# Antibody side chains at the surface of a bacterial ATP-binding protein

The target is a bacterial ATP-binding protein: MSEAGKLYFLCGKMAAGKSTLARELAQRGAAILLVQDEWLEHLFPDDIVDVPAFAKFSARLRAALTDHICTLLSRGTSVVLDFPGNTRTQRAWFRELLKRAKADHELHFIDAPDELCKAQLRDRSRHLAVGTPWTTDAEFDAITKFFQPPTADEGFNVIRCQRAQGAGDDRREGSATRPIQNTDEPV

The starting antibody Fv, numbered sequentially along each chain, is: VH: EVQLVESGGGLVQPKGSLKLSCAASGFTFSDYFMNWVRQAPGKGLEWVARILIKKNSYATYYADSVKDRFTISRDDSQSMLYLQMNNLKTEDTAMYYCVREKLVLLGSVNSPYFDYWGQGTLVTVSA VL: DIQMTQSTSSLSASLGDRVTISCRASQDIESYLNWYQQKPDGTVKVLIYYTILLISGVPSRFSGSGSGTDYSLTISNLEQEDIATYFCQQVLALPFTFGGGTKLEIK

Predicted starting complex, target first:
């Protein structure tokens, strides 16, 4: 008896811990983890110099993977997508996958306070070589202003991971402080 | 002080050719992506061409309206940017600006803006 | 190609006024939008990048807002030196397209 697999995808501010949670979900759910940044690094290691290149090649990657992900899900294999999911436009691709595969899903929303995320970004910057680019508080605020948390009209099954303000989740903070974005980004 | 000085504009007939130059000073030219932007009389700004740096094998990009007719190039040893324009059309009549591109890291992606513009050089294509 | 539309080609306003210049993209540009000022003598400078981030040295009376397809540049307390044409530019995708410009004049 074959039941469809489940699709997992994530939403959360910069340095909130999305990549760590994605790995945990894949282990717990016996799911295949797909990480956009790893695919882009392997396919286009020197080409993604700016936003236009990122947009172009990430769109090519999504187009290439769409039918394959749907086939995995329809065959009963669960999939975790560590792909951008912070805007309604980005989440539209996840909705397309769900419609095609008729699969169950979970949208994991890491709801962390801004100051927690900023503190983790500042901690990363203290260990960088002089002259290495990093995201400032002002740039974090600008990026975060355009963050679109999931809303009920989008129709996702949202699983909320609320990070307590001021409490500091040592388990998550340690994991979320790694400079994940620096492995795949041109400088 | 960053300066970009264009030259080589002038009056040319349709199907003619012209080569624009831009002399850069006040910064390490070889570290910056460079662009050409044009403005037809009484009209808005139109991006024309872009060239990356040695690290990116000097990759080039063109607007569809000029592709296969225009060639952007650079000489890092002389801090010069060029635009070779062939098979010119009356629609190519414009002020041509030499433009420096700045990249800013926003999260995990570099975003461009054009932080320094030359004064422009006028190209007139008239039968 | 992503089209950028500035529906108002010309504005007149008085010194001290608050002015808002609109820009619409043909698709979501994810806030990858810059604003430029072109003075009457033709000189161009960048004012704002990423919708809201002010370039160093630009007066704080300039501000940007918007998301998705709809963006704005606001000039508070208009000054004589603000006589210029203002262009938005998207940088999500090549070609880097500009809006048609909004010419600002002082009455």
């Amino acid at each position: 008896m074959s039941e469809a697999g489940k699709l997992y995808f994530l939403c959360g501010k910069m340095a909130a811990g999305k990549s760590t949670l994605a790995r945990e979900l894949a282990q717990r759910g016996a799911a295949i983890l797909l990480v956009q940044d790893e695919w882009l690094e392997h396919l286009f290691p020197d080409d993604i110099v700016d936003v236009p290149a990122f947009a172009k090649f990430s769109a090519r990657l999504r187009a290439a993977l769409t039918d394959h992900i749907c086939t995995l899900l329809s065959r009963g294999t669960s999939v975790v997508l560590d792909f951008p999911g912070n805007t309604r436009t980005q989440r539209a691709w996840f909705r397309e996958l769900l419609k095609r595969a008729k699969a169950d899903h979970e949208l994991h929303f890491i709801d962390a306070p801004d100051e927690l995320c900023k503190a983790q970004l500042r901690d990363r910057s203290r260990h960088l070589a002089v002259g290495t680019p990093w995201t400032t508080d002002a740039e974090f605020d600008a990026i975060t202003k355009f963050f679109q948390p999931p809303t009920a009209d989008e129709g996702f099954n949202v699983i909320r991971c609320q990070r307590a303000q001021g409490a500091g989740d040592d388990r998550r903070e340690g994991s979320a402080t790694r400079p994940i974005q620096n492995t795949d980004e041109p400088v | 002080e960053v300066q970009l000085v264009e030259s080589g504009g002038g009056l040319v007939q349709p199907k003619g050719s012209l080569k624009l130059s831009c002399a850069a000073s006040g910064f390490t030219f070889s570290d910056y992506f460079m662009n050409w932007v044009r403005q037809a009389p009484g009209k808005g700004l139109e991006w024309v061409a872009r060239i990356l740096i040695k690290k990116n094998s000097y990759a080039t990009y063109y607007a569809d309206s000029v592709k296969d007719r225009f060639t952007i190039s650079r000489d890092d040893s002389q801090s010069m940017l060029y635009l070779q324009m062939n098979n010119l059309k009356t629609e190519d009549t414009a002020m041509y600006y030499c433009v420096r591109e700045k990249l800013v890291l926003l999260g995990s992606v570099n975003s461009p803006y054009f932080d320094y513009w030359g004064q422009g050089t006028l190209v007139t294509v008239s039968a | 190609d992503i089209q950028m539309t500035q529906s108002t080609s010309s504005l007149s306003a008085s010194l001290g006024d608050r002015v808002t210049i609109s820009c619409r993209a043909s698709q979501d540009i994810e806030s990858y939008l810059n604003w430029y000022q072109q003075k009457p003598d033709g000189t161009v400078k960048v004012l704002i990048y990423y919708t809201i981030l002010l370039i160093s040295g630009v007066p704080s009376r300039f501000s940007g807002s918007g998301s998705g397809t709809d963006y704005s540049l606001t000039i508070s307390n208009l000054e004589q030196e603000d006589i210029a044409t203002y262009f938005c530019q998207q940088v999500l995708a090549l070609p880097f397209t500009f809006g048609g410009g909004t010419k600002l004049e002082i009455k």

Nothing here is measured; structures and effects on binding are all computed predictions.

## The middle of CDR-H3

The first variant changes heavy L to M at position 105 and L to K at position 106, and is predicted to be strongly deleterious. In the parent sequence, heavy L105 rests on target P133 and W134, and heavy L106 on target E139. Lysine might seem a natural partner for that glutamate, but the variant cannot be placed reliably on the target, and neither change can be blamed alone.

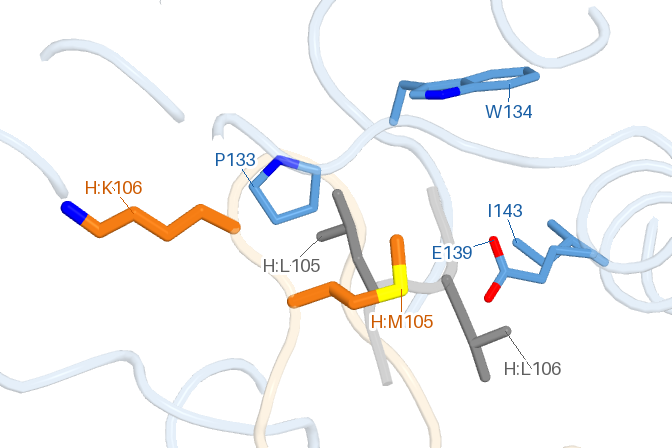
Heavy L to M at 105 and L to K at 106, with old side chains gray, new ones orange, and target P133, W134, E139 and I143 blue. Only one of the repeated predictions is pictured each time, with dashes for its possible hydrogen bonds; the text goes by what most predictions agree on, which may be fewer bonds.

Changing L to F at both heavy position 106 and light position 53 is predicted to be very harmful. The leucines lie against target E139 and A142, respectively, while the variant has no dependable binding geometry. One or both rings may be too bulky beside this helix.

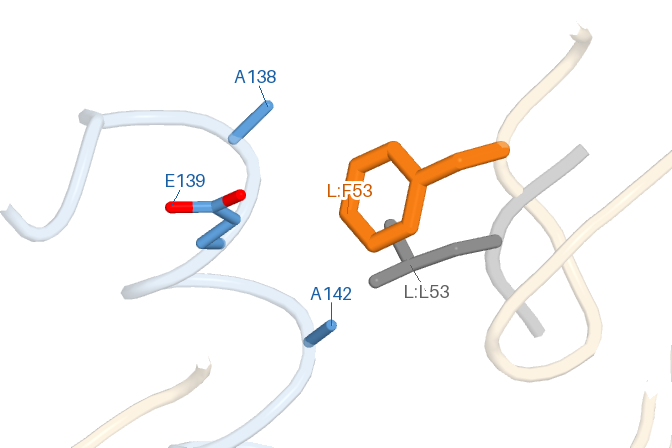
Light L to F at 53, beside target A138, E139 and A142.

## Around the target's V49 to P52 segment

Heavy L to R at position 103, with light L to I at position 53, is predicted to be neutral. Heavy L103 only grazes target V49 and D50, whereas arginine hydrogen-bonds to the V49 backbone. Light I53 keeps target A142 and adds E139, and as the antibody shifts, the heavy L105 backbone bonds to target T135. These extra contacts bring no net gain, so the parent sequence stands.

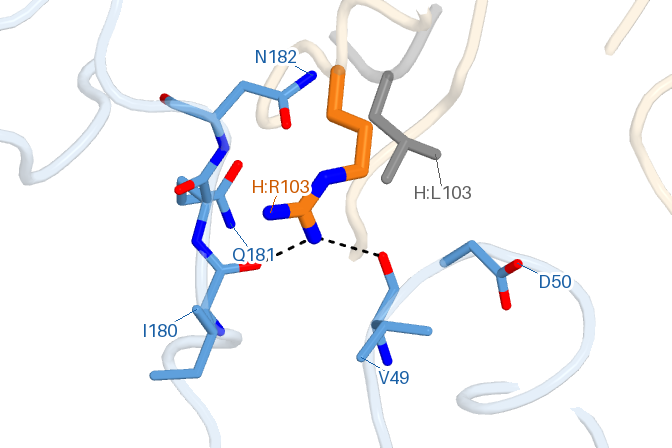
Heavy L to R at 103, with target V49, D50 and I180 to N182.

Heavy L to F at position 52 and light S to K at position 31 are together predicted to be harmless, though no improvement. In a shifted complex, phenylalanine presses on target V49, which leucine hardly reaches, but lysine gives up serine's contact with target F146. Heavy K102 gains target P133, while heavy V109 leaves target V51 and F54. Gains and losses may cancel, and neither change is kept.

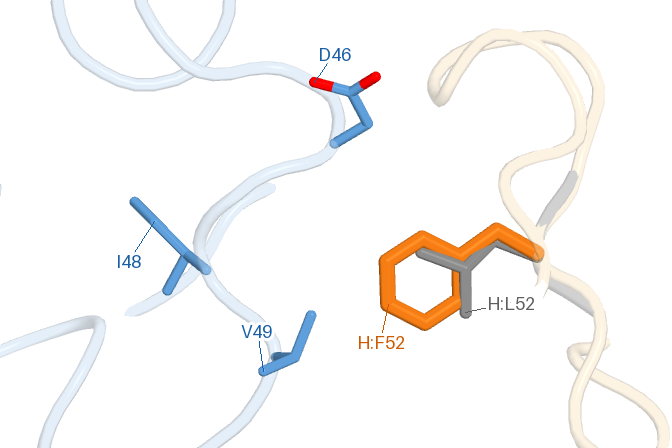
Heavy L to F at 52 near target D46, I48 and V49, with the old binder overlaid on the new pose.

Light F to L at position 96 is predicted to be strongly beneficial. Phenylalanine sits against target P52, which leucine only brushes. The antibody repositions, bringing heavy L52 onto target V49 and heavy V109 onto target D50. A smaller but still hydrophobic side chain may let the neighboring loops settle better. This variant becomes the parent sequence.

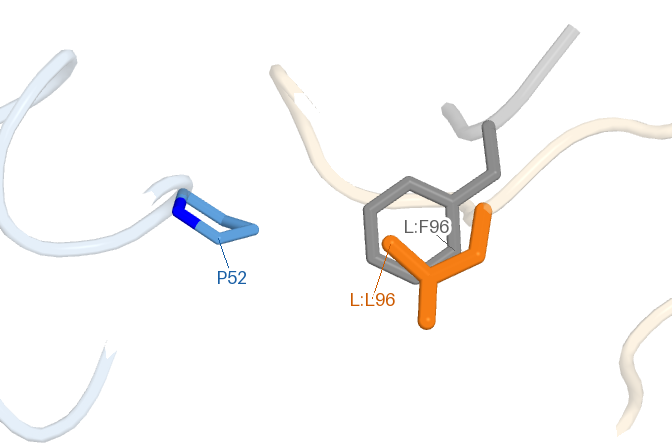
Light F to L at 96, beside target P52.

The next variant, light Y to W at position 50 plus light V to D at position 91, is predicted to be highly deleterious. Both rings cover target A142, I143 and F146, both residues at light 91 skim target V51 and P52, and light L94 gains target P52. The contacts do not explain the loss, although partly burying an aspartate could be costly.

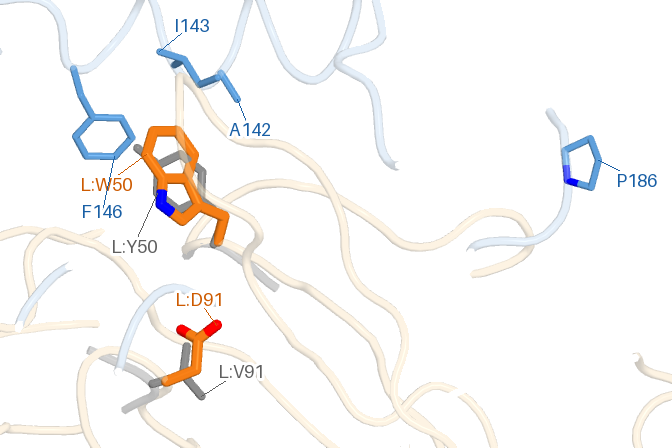
Light Y to W at 50 and V to D at 91, with target A142, I143, F146 and P186.

## The flanks of CDR-H3 and their neighbors

Heavy S to N at position 57, combined with heavy L to H at position 103, is predicted to be helpful. Neither residue at 57 holds a steady target contact, and histidine, like leucine, only grazes target V49 and D50. Heavy N110 even loses its hydrogen bond to the target V49 backbone and its packing against D50, so the contacts leave the gain unexplained. Both changes enter the parent sequence.

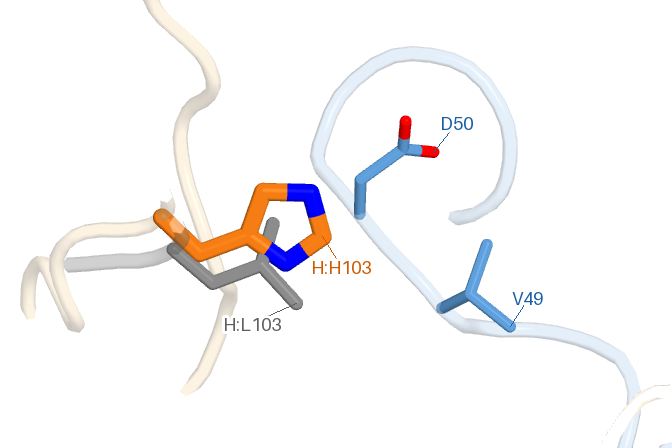
Heavy L to H at 103, near target V49 and D50.

Pairing heavy V to L at position 109 with light L to N at position 96 is predicted to be very harmful. Valine nestles against target V51 and F54, whereas the longer leucine merely brushes target I143. Light N96 loses the slight contact with target P52. Heavy N56 and H103 gain contacts, but heavy L105 and G107 lose their backbone bonds to target T135, suggesting a poorly seated CDR-H3.

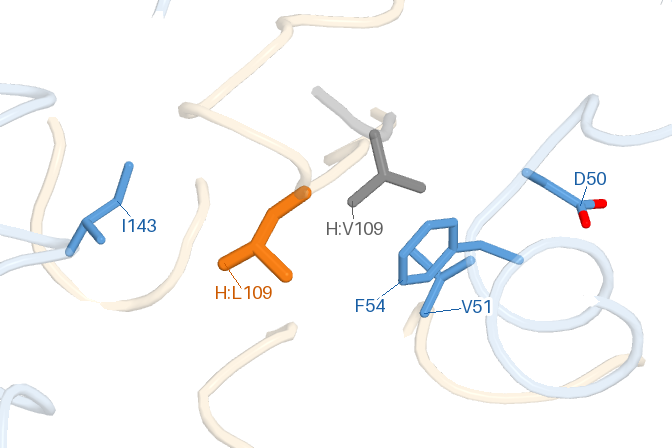
Heavy V to L at 109, among target D50, V51, F54 and I143.

On its own, heavy P to N at position 112 is predicted to be strongly deleterious. Proline lightly touches target D50 and P52, and asparagine does little more at D50 and V51. Yet the antibody moves: heavy V109 gains target I143, and heavy L105 loses target P133 and T135. Proline restricts backbone motion, so its value may lie in shaping the loop.

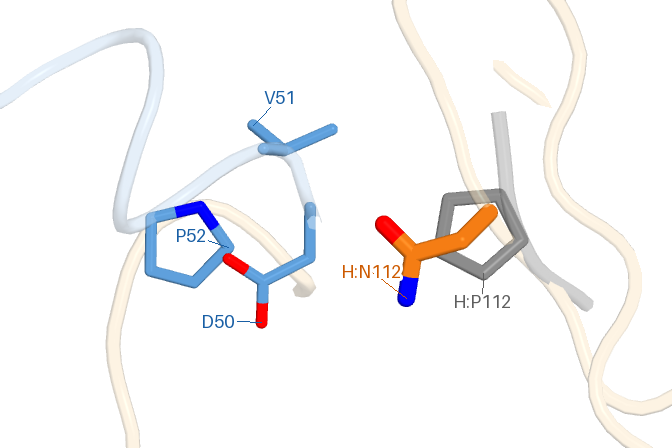
Heavy P to N at 112, beside target D50, V51 and P52.

A variant with heavy F to L at position 33 and light Y to R at position 49 is predicted to be very harmful. Leucine loses the ring's contact with target V49. Arginine, despite its complementary charge, scarcely meets target E139, to which tyrosine hydrogen-bonds. The complex shifts, also separating light L53 from target E139 and breaking the heavy L105 bond to target T135. Either change could be responsible.

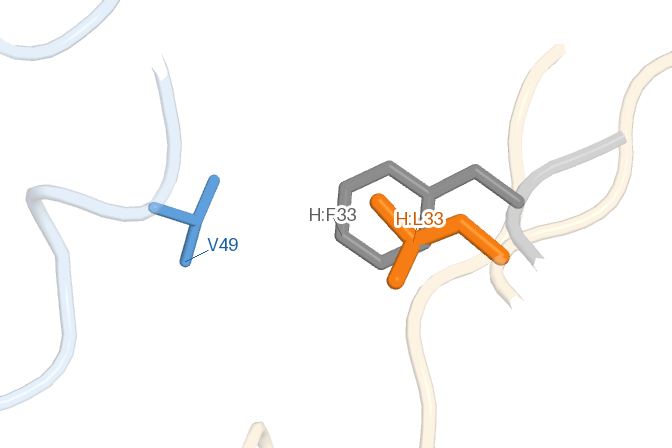
Heavy F to L at 33, next to target V49.

Changing heavy N to W at position 110 and S to R at position 111 is predicted to be severely deleterious. In the parent sequence, heavy N110 bonds backbone to backbone with target V51, which heavy S111 just touches. No reliable complex emerges for the variant, perhaps because two large side chains prevent this close approach of the main chains.

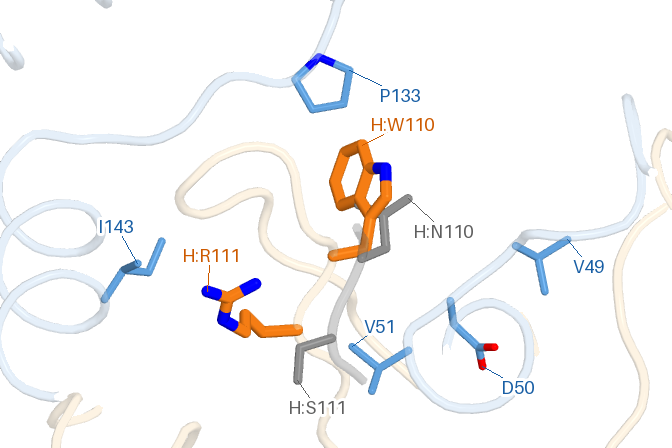
Heavy N to W at 110 and S to R at 111, overlaid on the earlier pose, with target V49 to V51, P133 and I143.

## CDR-L2, CDR-H3 and the target's E139 to F146 helix

Light Y to W at position 50, now alone, is predicted to be very harmful. Tyrosine spans target A142, I143 and F146; tryptophan here misses I143, which heavy L106 picks up. The larger ring apparently fits this helix less well, and it needs no accompanying aspartate at light 91 to do damage.

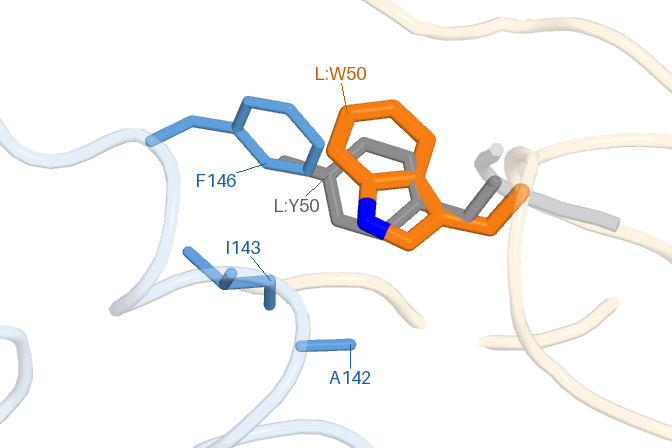
Light Y to W at 50, against target A142, I143 and F146.

Next door, light T to M at position 51 is predicted to be strongly deleterious. Threonine lies against target F146, while methionine finds no lasting partner. The antibody shifts, and although heavy L106 gains target I143, CDR-H3 loses target P133 and both backbone bonds to T135. A poor fit in the light chain thus seems able to unsettle the heavy chain's contacts.

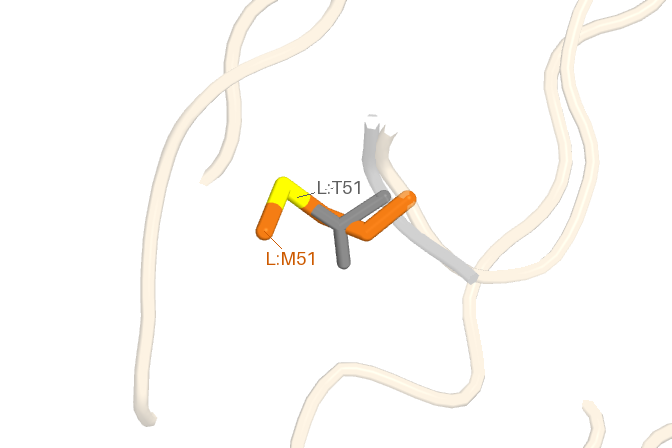
Light T to M at 51, with the old binder overlaid on the new pose.

Heavy V to Y at position 104 with heavy P to W at position 112 is predicted to be highly harmful. Tyrosine replaces valine's packing on target E139 with a hydrogen bond, and tryptophan covers target D50, V51 and P52, a stretch proline hardly touches. Heavy R50 and H103 also gain contacts, but in the shifted complex heavy L105 loses target P133 and T135. Both proline replacements share this loss, consistent with a role in loop shape.

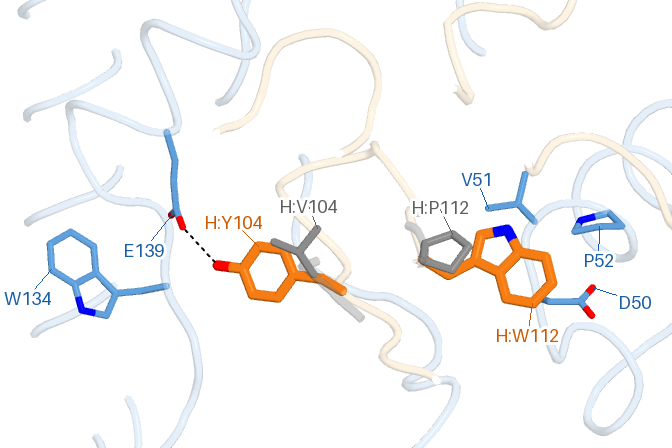
Heavy P to W at 112 and V to Y at 104, with target D50 to P52, W134 and E139.

Together, heavy F to L at position 33 and light Y to P at position 50 are predicted to be strongly deleterious. Leucine keeps only a trace of the contact with target V49, and proline abandons target A142, I143 and F146. Heavy L106 and N110 gain contacts, but hydrogen bonds from light Y49 to target E139 and heavy L105 to target T135 disappear. Removing both rings probably sacrifices too much packing.

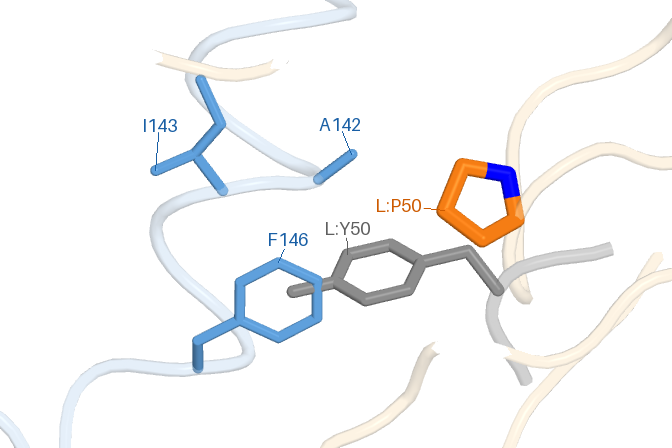
Light Y to P at 50, with target A142, I143 and F146.

## Beside target D50 and F146

Heavy E to T at position 101, with light S to A at position 31, is predicted to be beneficial. Glutamate puts a negative charge near target D50; threonine is uncharged and makes no steady target contact. Heavy H103 now hydrogen-bonds to that aspartate, and both it and heavy P112 pack against it. Alanine keeps serine's contact with target F146. Relief of repulsion is a plausible cause, though alanine may also suit the nonpolar ring better. Both changes join the parent sequence.

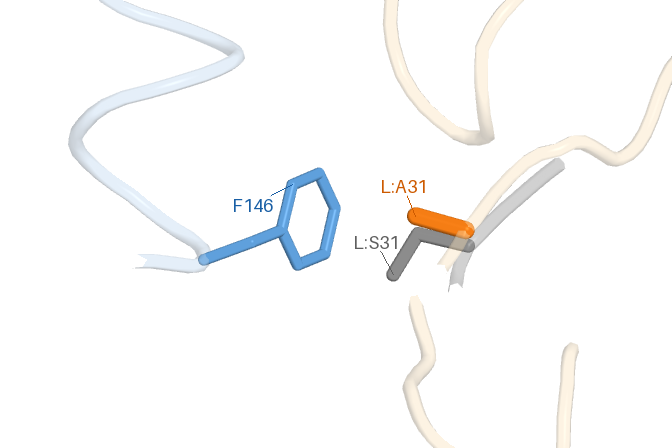
Light S to A at 31, beside target F146.

## The whole interface

The best design carries heavy N57, T101 and H103 with light A31 and L96, and is predicted to bind far better than the start: VH: EVQLVESGGGLVQPKGSLKLSCAASGFTFSDYFMNWVRQAPGKGLEWVARILIKKNNYATYYADSVKDRFTISRDDSQSMLYLQMNNLKTEDTAMYYCVRTKHVLLGSVNSPYFDYWGQGTLVTVSA VL: DIQMTQSTSSLSASLGDRVTISCRASQDIEAYLNWYQQKPDGTVKVLIYYTILLISGVPSRFSGSGSGTDYSLTISNLEQEDIATYFCQQVLALPLTFGGGTKLEIK

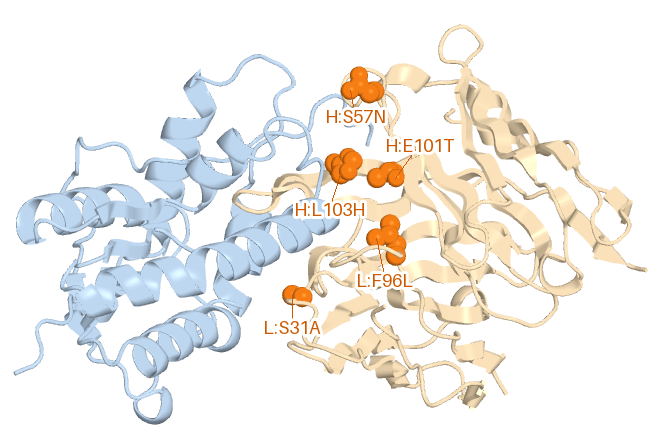
The final complex, with the target pale blue, the binder pale orange and the changed side chains as orange spheres.

Along target V49 to F54, the predictions favor hydrophobic packing from heavy F33, L52 and V109 and light Y32, plus the backbone bond from heavy N110. Target D50 is best served by a salt bridge from heavy R50 and a hydrogen bond from heavy H103, probably without an acid at heavy 101. Leucine is preferred to phenylalanine at light 96.

At target P133 to T135, the favored designs keep heavy L105 packing and the backbone bonds from heavy L105 and G107, apparently supported by heavy P112. Against target E139 to F146, they keep heavy V104 and L106, tyrosines at light 49 and 50, aliphatic residues at light 52 and 53, and small ones at light 31 and 51.

The predictions argue against enlarging light Y50 or T51 or replacing heavy P112. Less directly, paired changes warn against shrinking heavy F33 or adding bulk at heavy 109 to 111. Added contacts are not enough here: the predictions favor side chains that let all three target patches stay engaged at once.